A methionine, its flexible, oily side chain projecting from a helix, marks the site considered here on the ancillary SecYEG translocon subunit of Enterobacteriaceae. The binder is a helical minibinder of 94 residues.

Target sequence: MKLPFSAIRADQPQTLTAAEKFAADNKNTYGALAALEVAQQYVDKNELDKAAAQLSQSLAAASDENLKAVINLRLARIQVQQKKADDALKTLDTIKGEGFAAIVADLRGEALLSKGDKAGARKAWQAGVESNASPALSEMMQMKINNLSV

Starting binder sequence: SLAKAMSAFFRALGIDPSDFLRLFINNVRNALDAGASDEEMRELLERLAQFHDLEDVRAFAKEVKDPEVKRNLREQAEKIDDPHIREVLEILGG

Here is the predicted structure of the unmutated complex.
């Protein structure tokens, strides 16, 4: 899926400001997609606090549970990058729906690993593999488990 | 294609395709270390290589430096009929 402002360039700060305004003015799917793009641009600039804030603001206006799940998945990944693994785990715990179980398990394992908890990471990824919700994600998590053991 | 759909899905979730490819290469190395037979390696490669988009593979290829891994990938590519999987292995094997 291509986002609606794929033409936004990182070297044009006024364009990023326009995307932020669009996200703030549009409390709907398009606003949330804009917020995801804005957050990614802040991540690319290593402005992780601004990226997280952008997503948190869009979450308050989102009414669709699937959209909330996508926003929270991205937020949790940013929180791991911020070295805030416990915050990431809390964010992941809010995500509902069987369709997200595998990707949630993957990110939970990454969050636990980022704080040095290899045993917890293995357990999270193993639960994701056992859910068998997505063959590609199951293979990815199995590969991560294999890489923990020498 | 399945590979393009998976690449788009991972990118939408903020997952770097190079991380997925690095996991794949590590699993090939692990299988070689465990003494995997040709059949075991072929089954692994047919299962795992299908998920990688060729643009991602080309961008990643220079990170594959292990000569034994590269040789094995080239050897297995000659035995695999699926053209997408074969091309993934040929690119990674240099």
């Amino acid at each position: 899926m291509k986002l609606p402002f794929s033409a936004i360039r990182a070297d044009q700060p006024q364009t990023l400001t326009a995307a932020e305004k669009f996200a703030a003015d549009n409390k709907n799917t398009y606003g949330a997609l804009a917020a995801l793009e804005v957050a990614q641009q802040y991540v690319d600039k290593n402005e992780l606090d601004k990226a997280a804030a952008q997503l948190s603001q869009s979450l308050a206006a989102a009414s669709d549970e699937n959209l909330k799940a996508v926003i929270n998945l991205r937020l949790a990944r940013i929180q791991v990058q911020q070295k805030k693994a416990d915050d990431a785990l809390k964010t992941l715990d809010t995500i509902k729906g069987e369709g997200f179980a595998a990707i949630v398990a993957d990110l939970r394992g990454e969050a636990l690993l980022s704080k040095g908890d290899k045993a917890g990471a293995r357990k999270a990824w193993q639960a994701g593999v056992e859910s068998n919700a997505s063959p590609a994600l199951s293979e990815m998590m199995q590969m991560k488990i294999n890489n923990l053991s020498v | 294609s399945l590979a393009k759909a998976m690449s788009a899905f991972f990118r939408a979730l903020g997952i770097d395709p190079s991380d997925f490819l690095r996991l794949f290469i590590n699993n090939v190395r692990n299988a070689l270390d465990a003494g995997a037979s040709d059949e075991e390696m072929r089954e692994l490669l047919e299962r795992l290589a299908q998920f990688h988009d060729l643009e991602d593979v080309r961008a990643f290829a220079k990170e594959v430096k292990d000569p034994e891994v590269k040789r094995n990938l080239r050897e297995q590519a000659e035995k695999i009929d699926d053209p997408h999987i074969r091309e993934v292995l040929e690119i990674l094997g240099g």

All structures and binding effects described here are computed predictions, and none is a laboratory measurement. Each step edits the parent sequence, meaning the best binder up to that point, and only an improvement is carried forward.

## Step 1: Position 13

The first edit is L to R at position 13, in helix 1. The starting binder cannot be placed reliably on the target, so what L13 touches is unknown. Carrying this edit, the binder is predicted to be impaired in binding in relation to the parent sequence. A charge replaces a hydrophobic side chain, but the variant's placement is also uncertain, and no contact explains the loss.

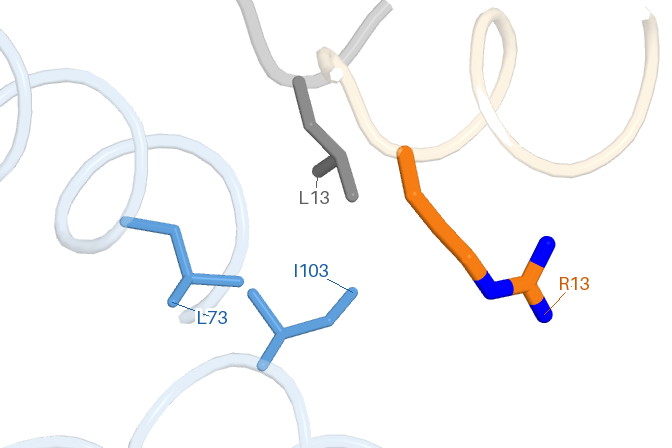
L to R at position 13, with the old side chain in gray, the new one in orange, and target residues L73 and I103 in blue. Dashes in these pictures mark polar contacts in a single prediction; a bond that most other predictions lack is treated as absent in the text.

## Step 2: Position 27

Next comes N to Y at position 27, in helix 2, where the asparagine's partners are undefined. Relative to the parent sequence, the edit makes the design a poorer predicted binder of the target. No dependable pose emerges. A bulky ring may be a poor substitute for a small amide that both donates and accepts hydrogen bonds.

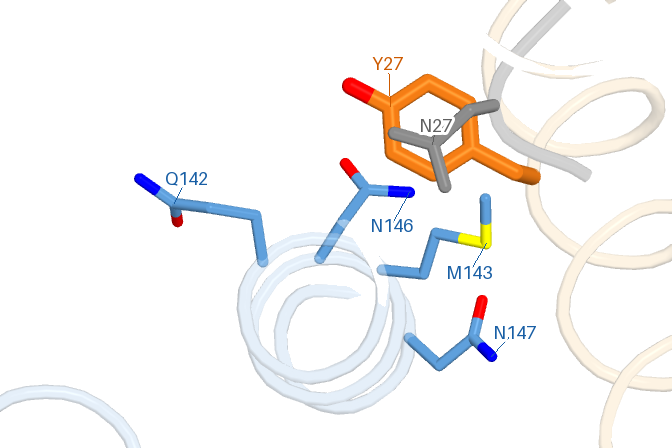
N to Y at position 27, with target residues Q142, M143, N146 and N147.

## Step 3: Position 23

L to Y at position 23 replaces a helix 2 leucine whose contacts are likewise unknown. Relative to the parent sequence, the edit seems in the model to disfavor complex formation with the target. The complex remains unresolved, so either the size or the polarity of tyrosine could be responsible.

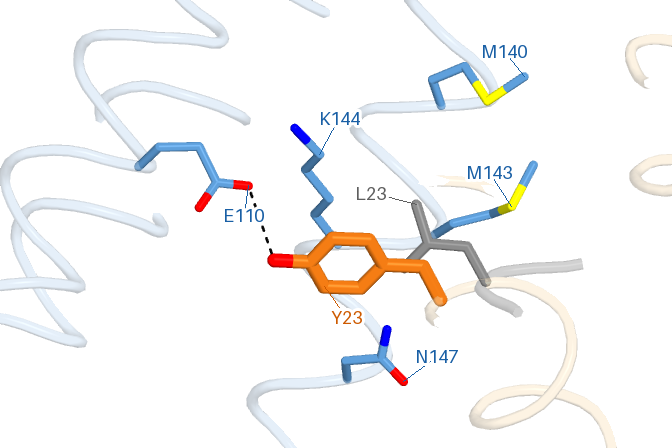
L to Y at position 23, with target residues E110, M140, M143, K144 and N147.

## Step 4: Position 23 again

L to A at position 23 trims the same leucine to a methyl group. The short version of the prediction: likely worse binding. There are still no contacts to inspect, but losses with both a larger and a smaller residue suggest that leucine's intermediate size suits this position.

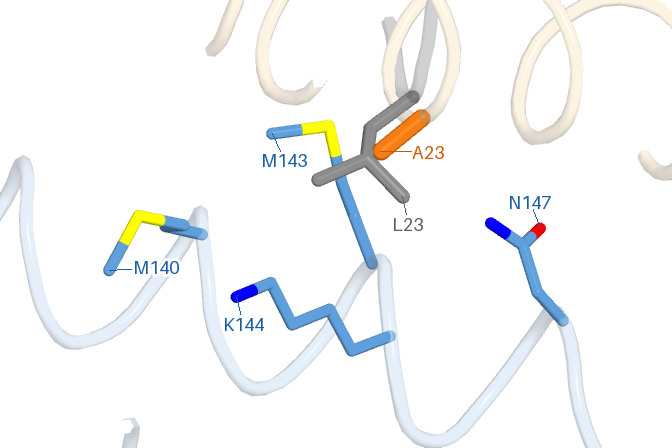
L to A at position 23, with target residues M140, M143, K144 and N147.

## Step 5: Position 47

In helix 3, the edit is R to H at position 47, where the arginine has no assignable partner. Provided this edit is present, the binder's hold on the target is expected to loosen. Histidine is shorter and mostly uncharged, so reach or charge may matter, although the structure is too uncertain to show it.

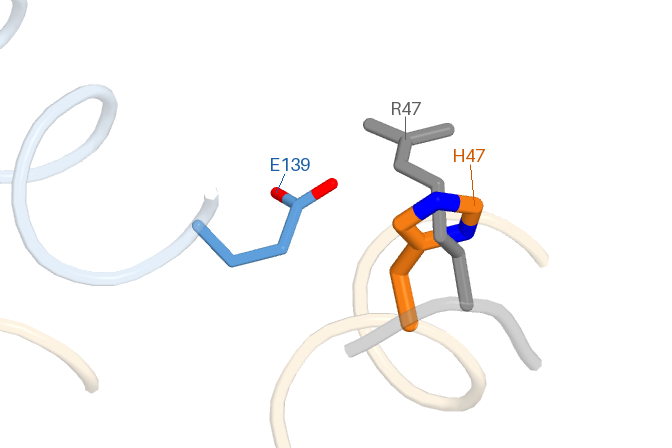
R to H at position 47, with target residue E139.

## Step 6: Positions 27 and 47

This step combines N to Q at position 27 with R to N at position 47, both still without defined contacts. Carrying the pair, the binder is impaired in computed binding in relation to the parent sequence. One edit lengthens an amide and the other removes a charge. Their effects cannot be separated, and the placement stays unreliable. The starting binder remains the parent sequence.

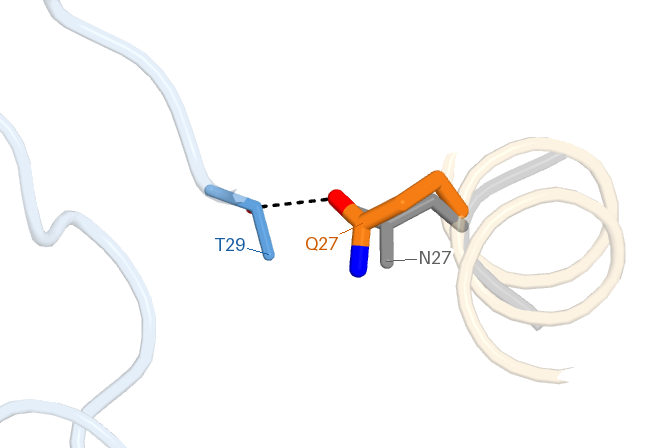
N to Q at position 27, with the old binder laid onto the new pose and target residue T29 drawn.

## Step 7: Position 6

M to A at position 6 shortens a helix 1 side chain whose neighbors on the target are unknown. Relative to the parent sequence, the edit makes the design a better predicted binder of the target.

The binder now takes a well-defined position, with A6 just grazing target A136. So faint a contact is unlikely to explain the gain. More plausibly, methionine crowds the interface, whereas alanine leaves room and also favors a helix. The edit is carried forward.

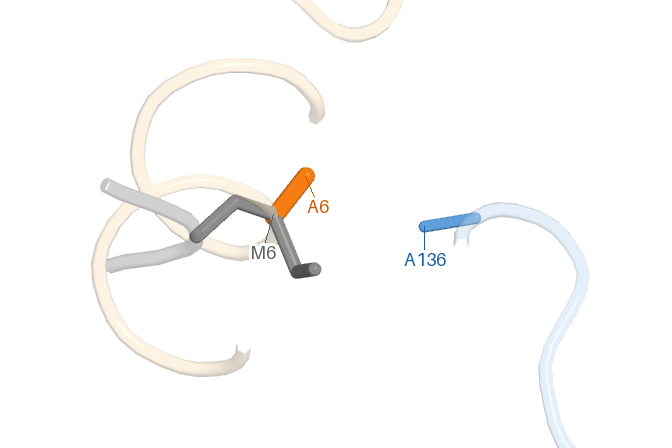
M to A at position 6, with target residue A136.

## Step 8: Position 15

The edit is I to R at position 15, in the loop after helix 1, where isoleucine rests against target M140. Relative to the parent sequence, it seems in the model to strongly disfavor complex formation. The binder loses its defined placement. The likely reason is that a long, charged side chain cannot replace the compact hydrophobic cover that isoleucine gives the methionine.

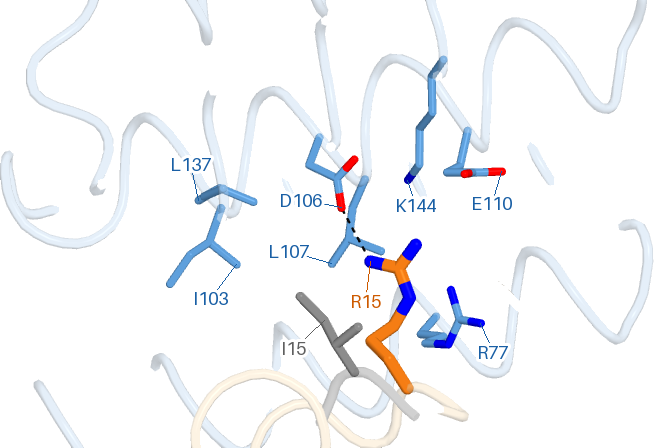
I to R at position 15, with target residues R77, I103, D106, L107, E110, L137 and K144.

## Step 9: Position 24

F to I at position 24 replaces a helix 2 ring that only brushes target M143. The short version of the prediction: likely worse binding.

I24 does pack against target M143, but binder F10 loses contact with target M140, and binder N27 loses its hydrogen bond to the backbone of target M143. Isoleucine branches close to the main chain and may shift how the helix sits. A closer local contact can thus come with losses elsewhere, and F24 stays.

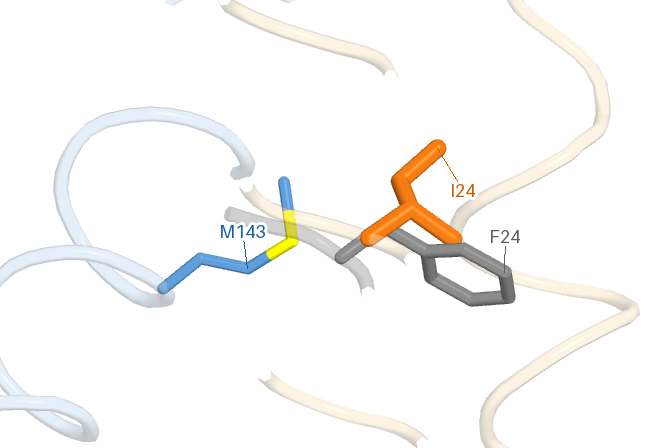
F to I at position 24, with target residue M143.

## Step 10: Position 10

F to R at position 10 alters a helix 1 residue that lies against target A136, L137 and M140. Provided this edit is present, the binder's hold on the target is predicted to loosen greatly. No reliable complex remains. These target side chains are all nonpolar, so arginine would probably have to shed water with no opposite charge to compensate.

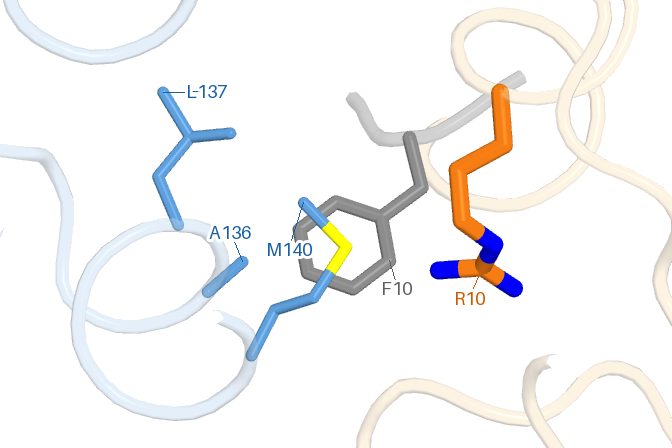
F to R at position 10, with target residues A136, L137 and M140.

## Step 11: Position 10 again

F to W at position 10 enlarges the ring that meets target A136, L137 and M140. Carrying this edit, the binder is severely impaired in predicted binding in relation to the parent sequence. Again its placement becomes uncertain. Aromatic character alone appears insufficient, and the space probably fits phenylalanine too closely to admit tryptophan. F10 is retained.

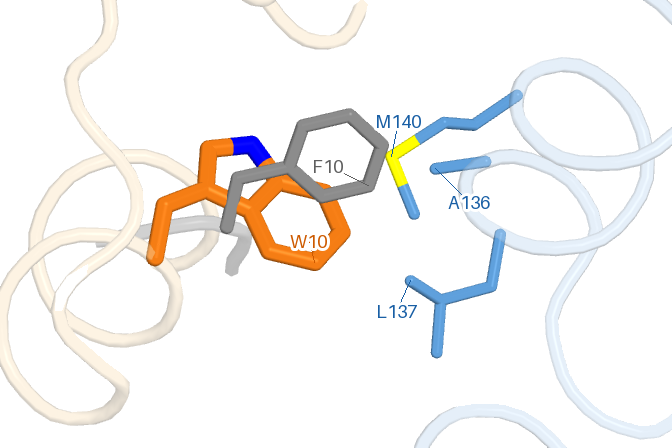
F to W at position 10, with target residues A136, L137 and M140.

## Step 12: Position 20

The edit is F to V at position 20, in helix 2, where the ring contacts target M140 and M143. Relative to the parent sequence, it makes the design a better binder of the target in the model.

V20 touches only target M140, and binder F10 loses its contact with target L137, so the contacts do not explain the improvement. One possibility is that the smaller residue relieves crowding around the methionines. V20 joins A6 in the parent sequence.

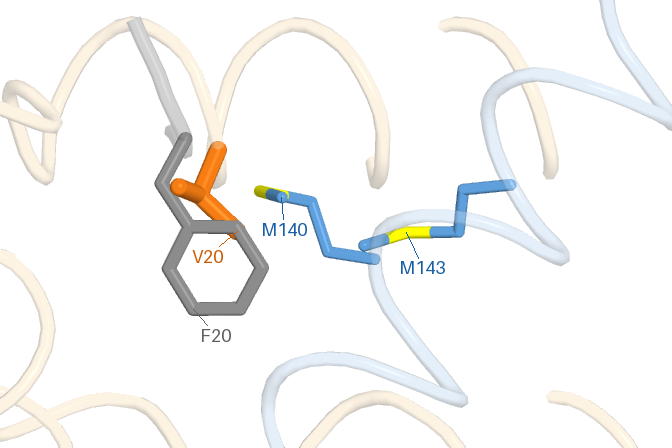
F to V at position 20, with target residues M140 and M143.

## Step 13: Positions 9 and 13

Helix 1 receives F to Q at position 9 and L to E at position 13. F9 lies against target S134 and L137. L13 contacts target I103 and L137, and makes a backbone hydrogen bond to target R77. Relative to the parent sequence, the pair is predicted to strongly favor complex formation.

Q9 keeps the packing against target L137 and forms a hydrogen bond to target S134. E13 retains the backbone bond and the contact with target I103 but gives up target L137, which binder F10 now touches again. Glutamine may suit the serine hydroxyl better than a ring does, and glutamate may benefit from the positive charge of target R77, although no salt bridge appears. Neither edit can be credited alone, and both are carried forward.

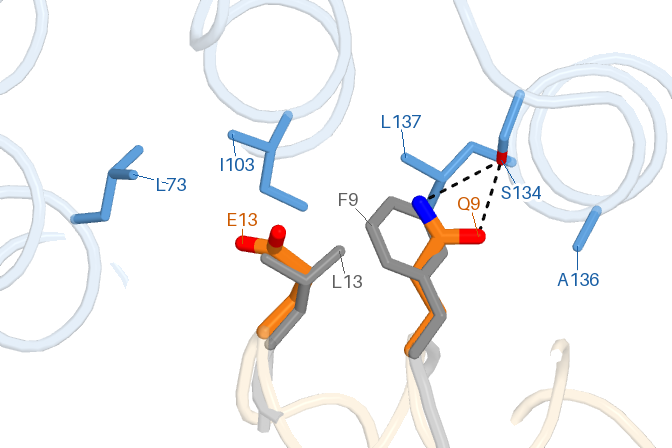
F to Q at position 9 and L to E at position 13, with target residues L73, I103, S134, A136 and L137.

## Step 14: Position 26

N to S at position 26 shortens a helix 2 residue in marginal contact with target N147. The short version of the prediction: likely no change. S26 forms a hydrogen bond to that asparagine, but such a bond may merely replace one to water, for little net gain. The parent sequence keeps N26.

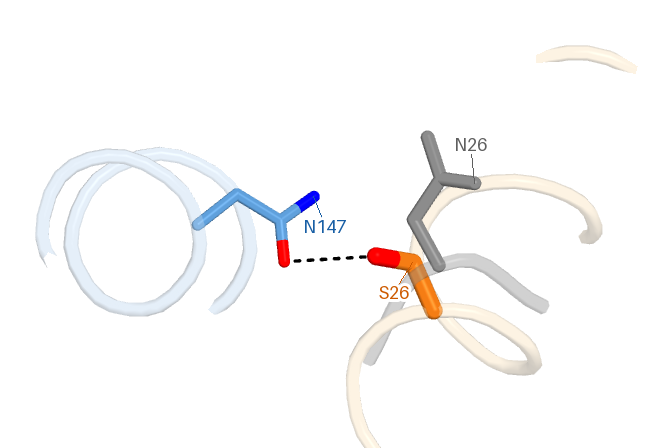
N to S at position 26, with target residue N147.

## Step 15: A return to position 23

The edit is L to F at position 23, where leucine can now be seen resting on target M143 and K144. Provided this edit is present, the binder's hold on the target is expected to loosen. F23 has the same partners, so no lost contact accounts for the result. Taken with tyrosine and alanine in the starting binder, it suggests a preference for a medium-sized aliphatic side chain.

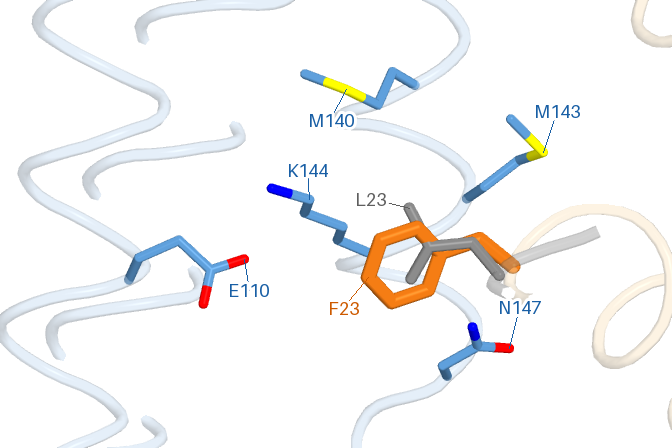
L to F at position 23, with target residues E110, M140, M143, K144 and N147.

## Step 16: Positions 11 and 47

This step pairs R to Q at position 11 with R to N at position 47. R11, in helix 1, has no consistent target contact, whereas R47 lies against target E139 and forms a salt bridge with it. Carrying both edits, the binder is greatly impaired in predicted binding in relation to the parent sequence.

The variant cannot be placed with confidence. Loss of the salt bridge is the likeliest cause, in keeping with the setback from histidine alone at position 47, but a contribution from position 11 cannot be excluded. Both arginines stay.

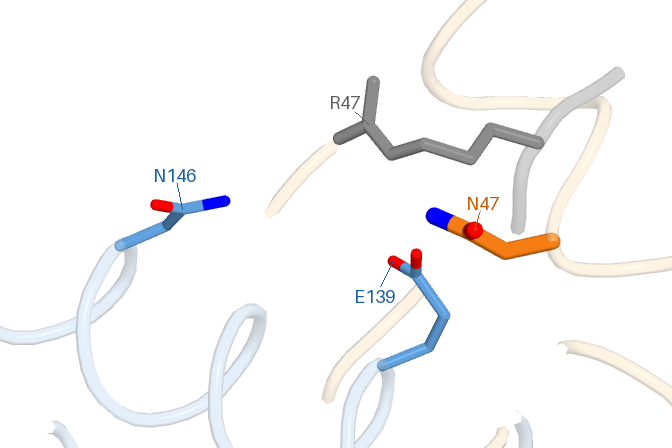
R to N at position 47, with the variant laid onto the earlier design's pose and target residues E139 and N146 drawn.

## Step 17: A return to position 24

F to M at position 24 replaces the ring that skims target M143. Relative to the parent sequence, the edit makes the design a roughly equivalent predicted binder of the target.

M24 packs against target M143 while binder F10 loses target M140, much as with isoleucine. This time, however, binder N27 keeps its hydrogen bond to the target backbone, which may be why the flexible, unbranched methionine is tolerated. The edit is not carried forward.

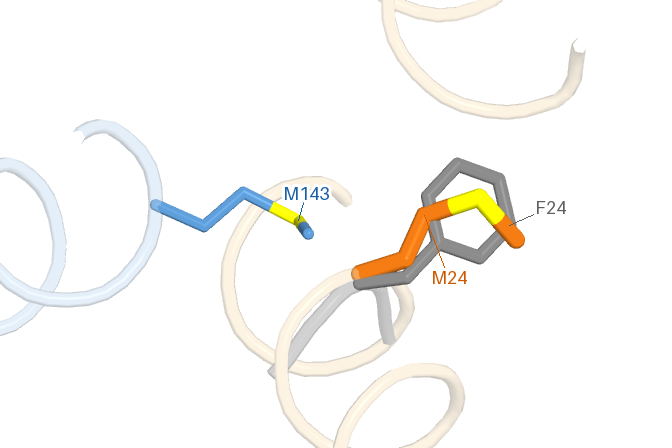
F to M at position 24, with target residue M143.

## Step 18: Position 48

The edit is L to F at position 48, in helix 3, where leucine sits against target E139 and M143. Relative to the parent sequence, it seems in the model to leave complex formation essentially unaffected. F48 keeps those contacts and also reaches target Q142. There appears to be room for a ring but little reward for it, and L48 stays.

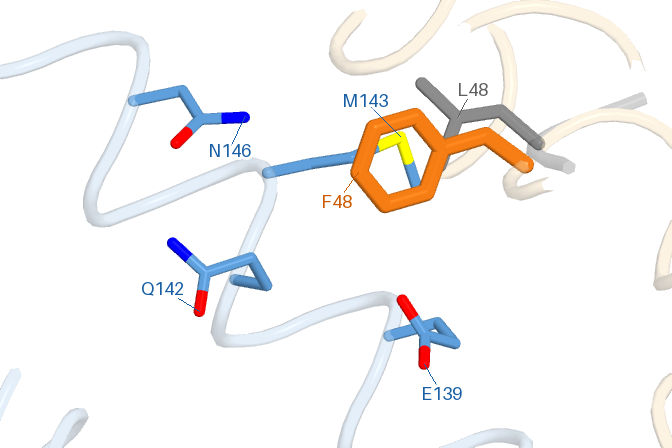
L to F at position 48, with target residues E139, Q142, M143 and N146.

## What the target wants

The best design in the series is that of step 13, which is predicted to bind far better than the start. It carries M to A at position 6, F to Q at position 9, L to E at position 13 and F to V at position 20.

Final binder sequence: SLAKAASAQFRAEGIDPSDVLRLFINNVRNALDAGASDEEMRELLERLAQFHDLEDVRAFAKEVKDPEVKRNLREQAEKIDDPHIREVLEILGG

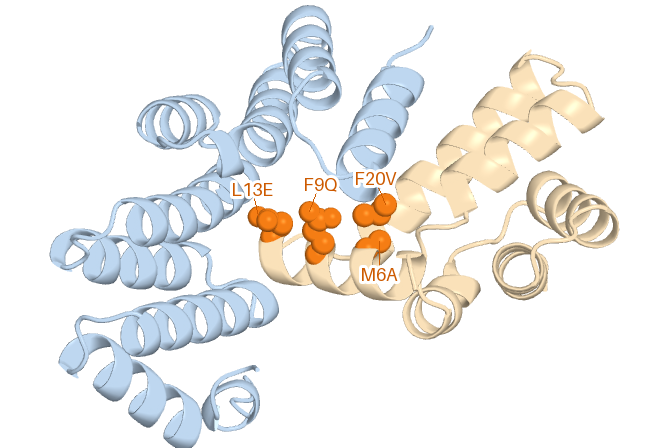
The whole final complex, with the target in pale blue, the binder in pale orange, and the side chains that differ from the start as orange spheres.

The predictions favor a closely fitted hydrophobic center around target M140 and M143. Binder F10, I15 and V20 cover the first methionine, and binder L23 and L48 the second, while binder F51 rests on target P135, A136 and E139. The preferred residues are phenylalanine at position 10 and leucine at 23, with small side chains at 6 and 20. Position 48 also accepts phenylalanine, and position 24 methionine.

Around this center, the predictions favor matched polar groups. Binder R47 pairs with target E139. Binder Q9 bonds to target S134 and is favored together with E13, which, like G14, makes a backbone hydrogen bond to target R77. The small amide of binder N27 bonds to target N146, N147 and the M143 backbone, and binder N30 also bonds to target N147.

The changes to avoid, according to the predictions, are arginine at binder positions 10, 13 or 15, tryptophan at 10, a ring or alanine at 23, isoleucine at 24, tyrosine at 27, and loss of the arginine at 47. An added contact is not enough by itself to improve predicted binding, so each side chain is best judged by its effect on the whole interface.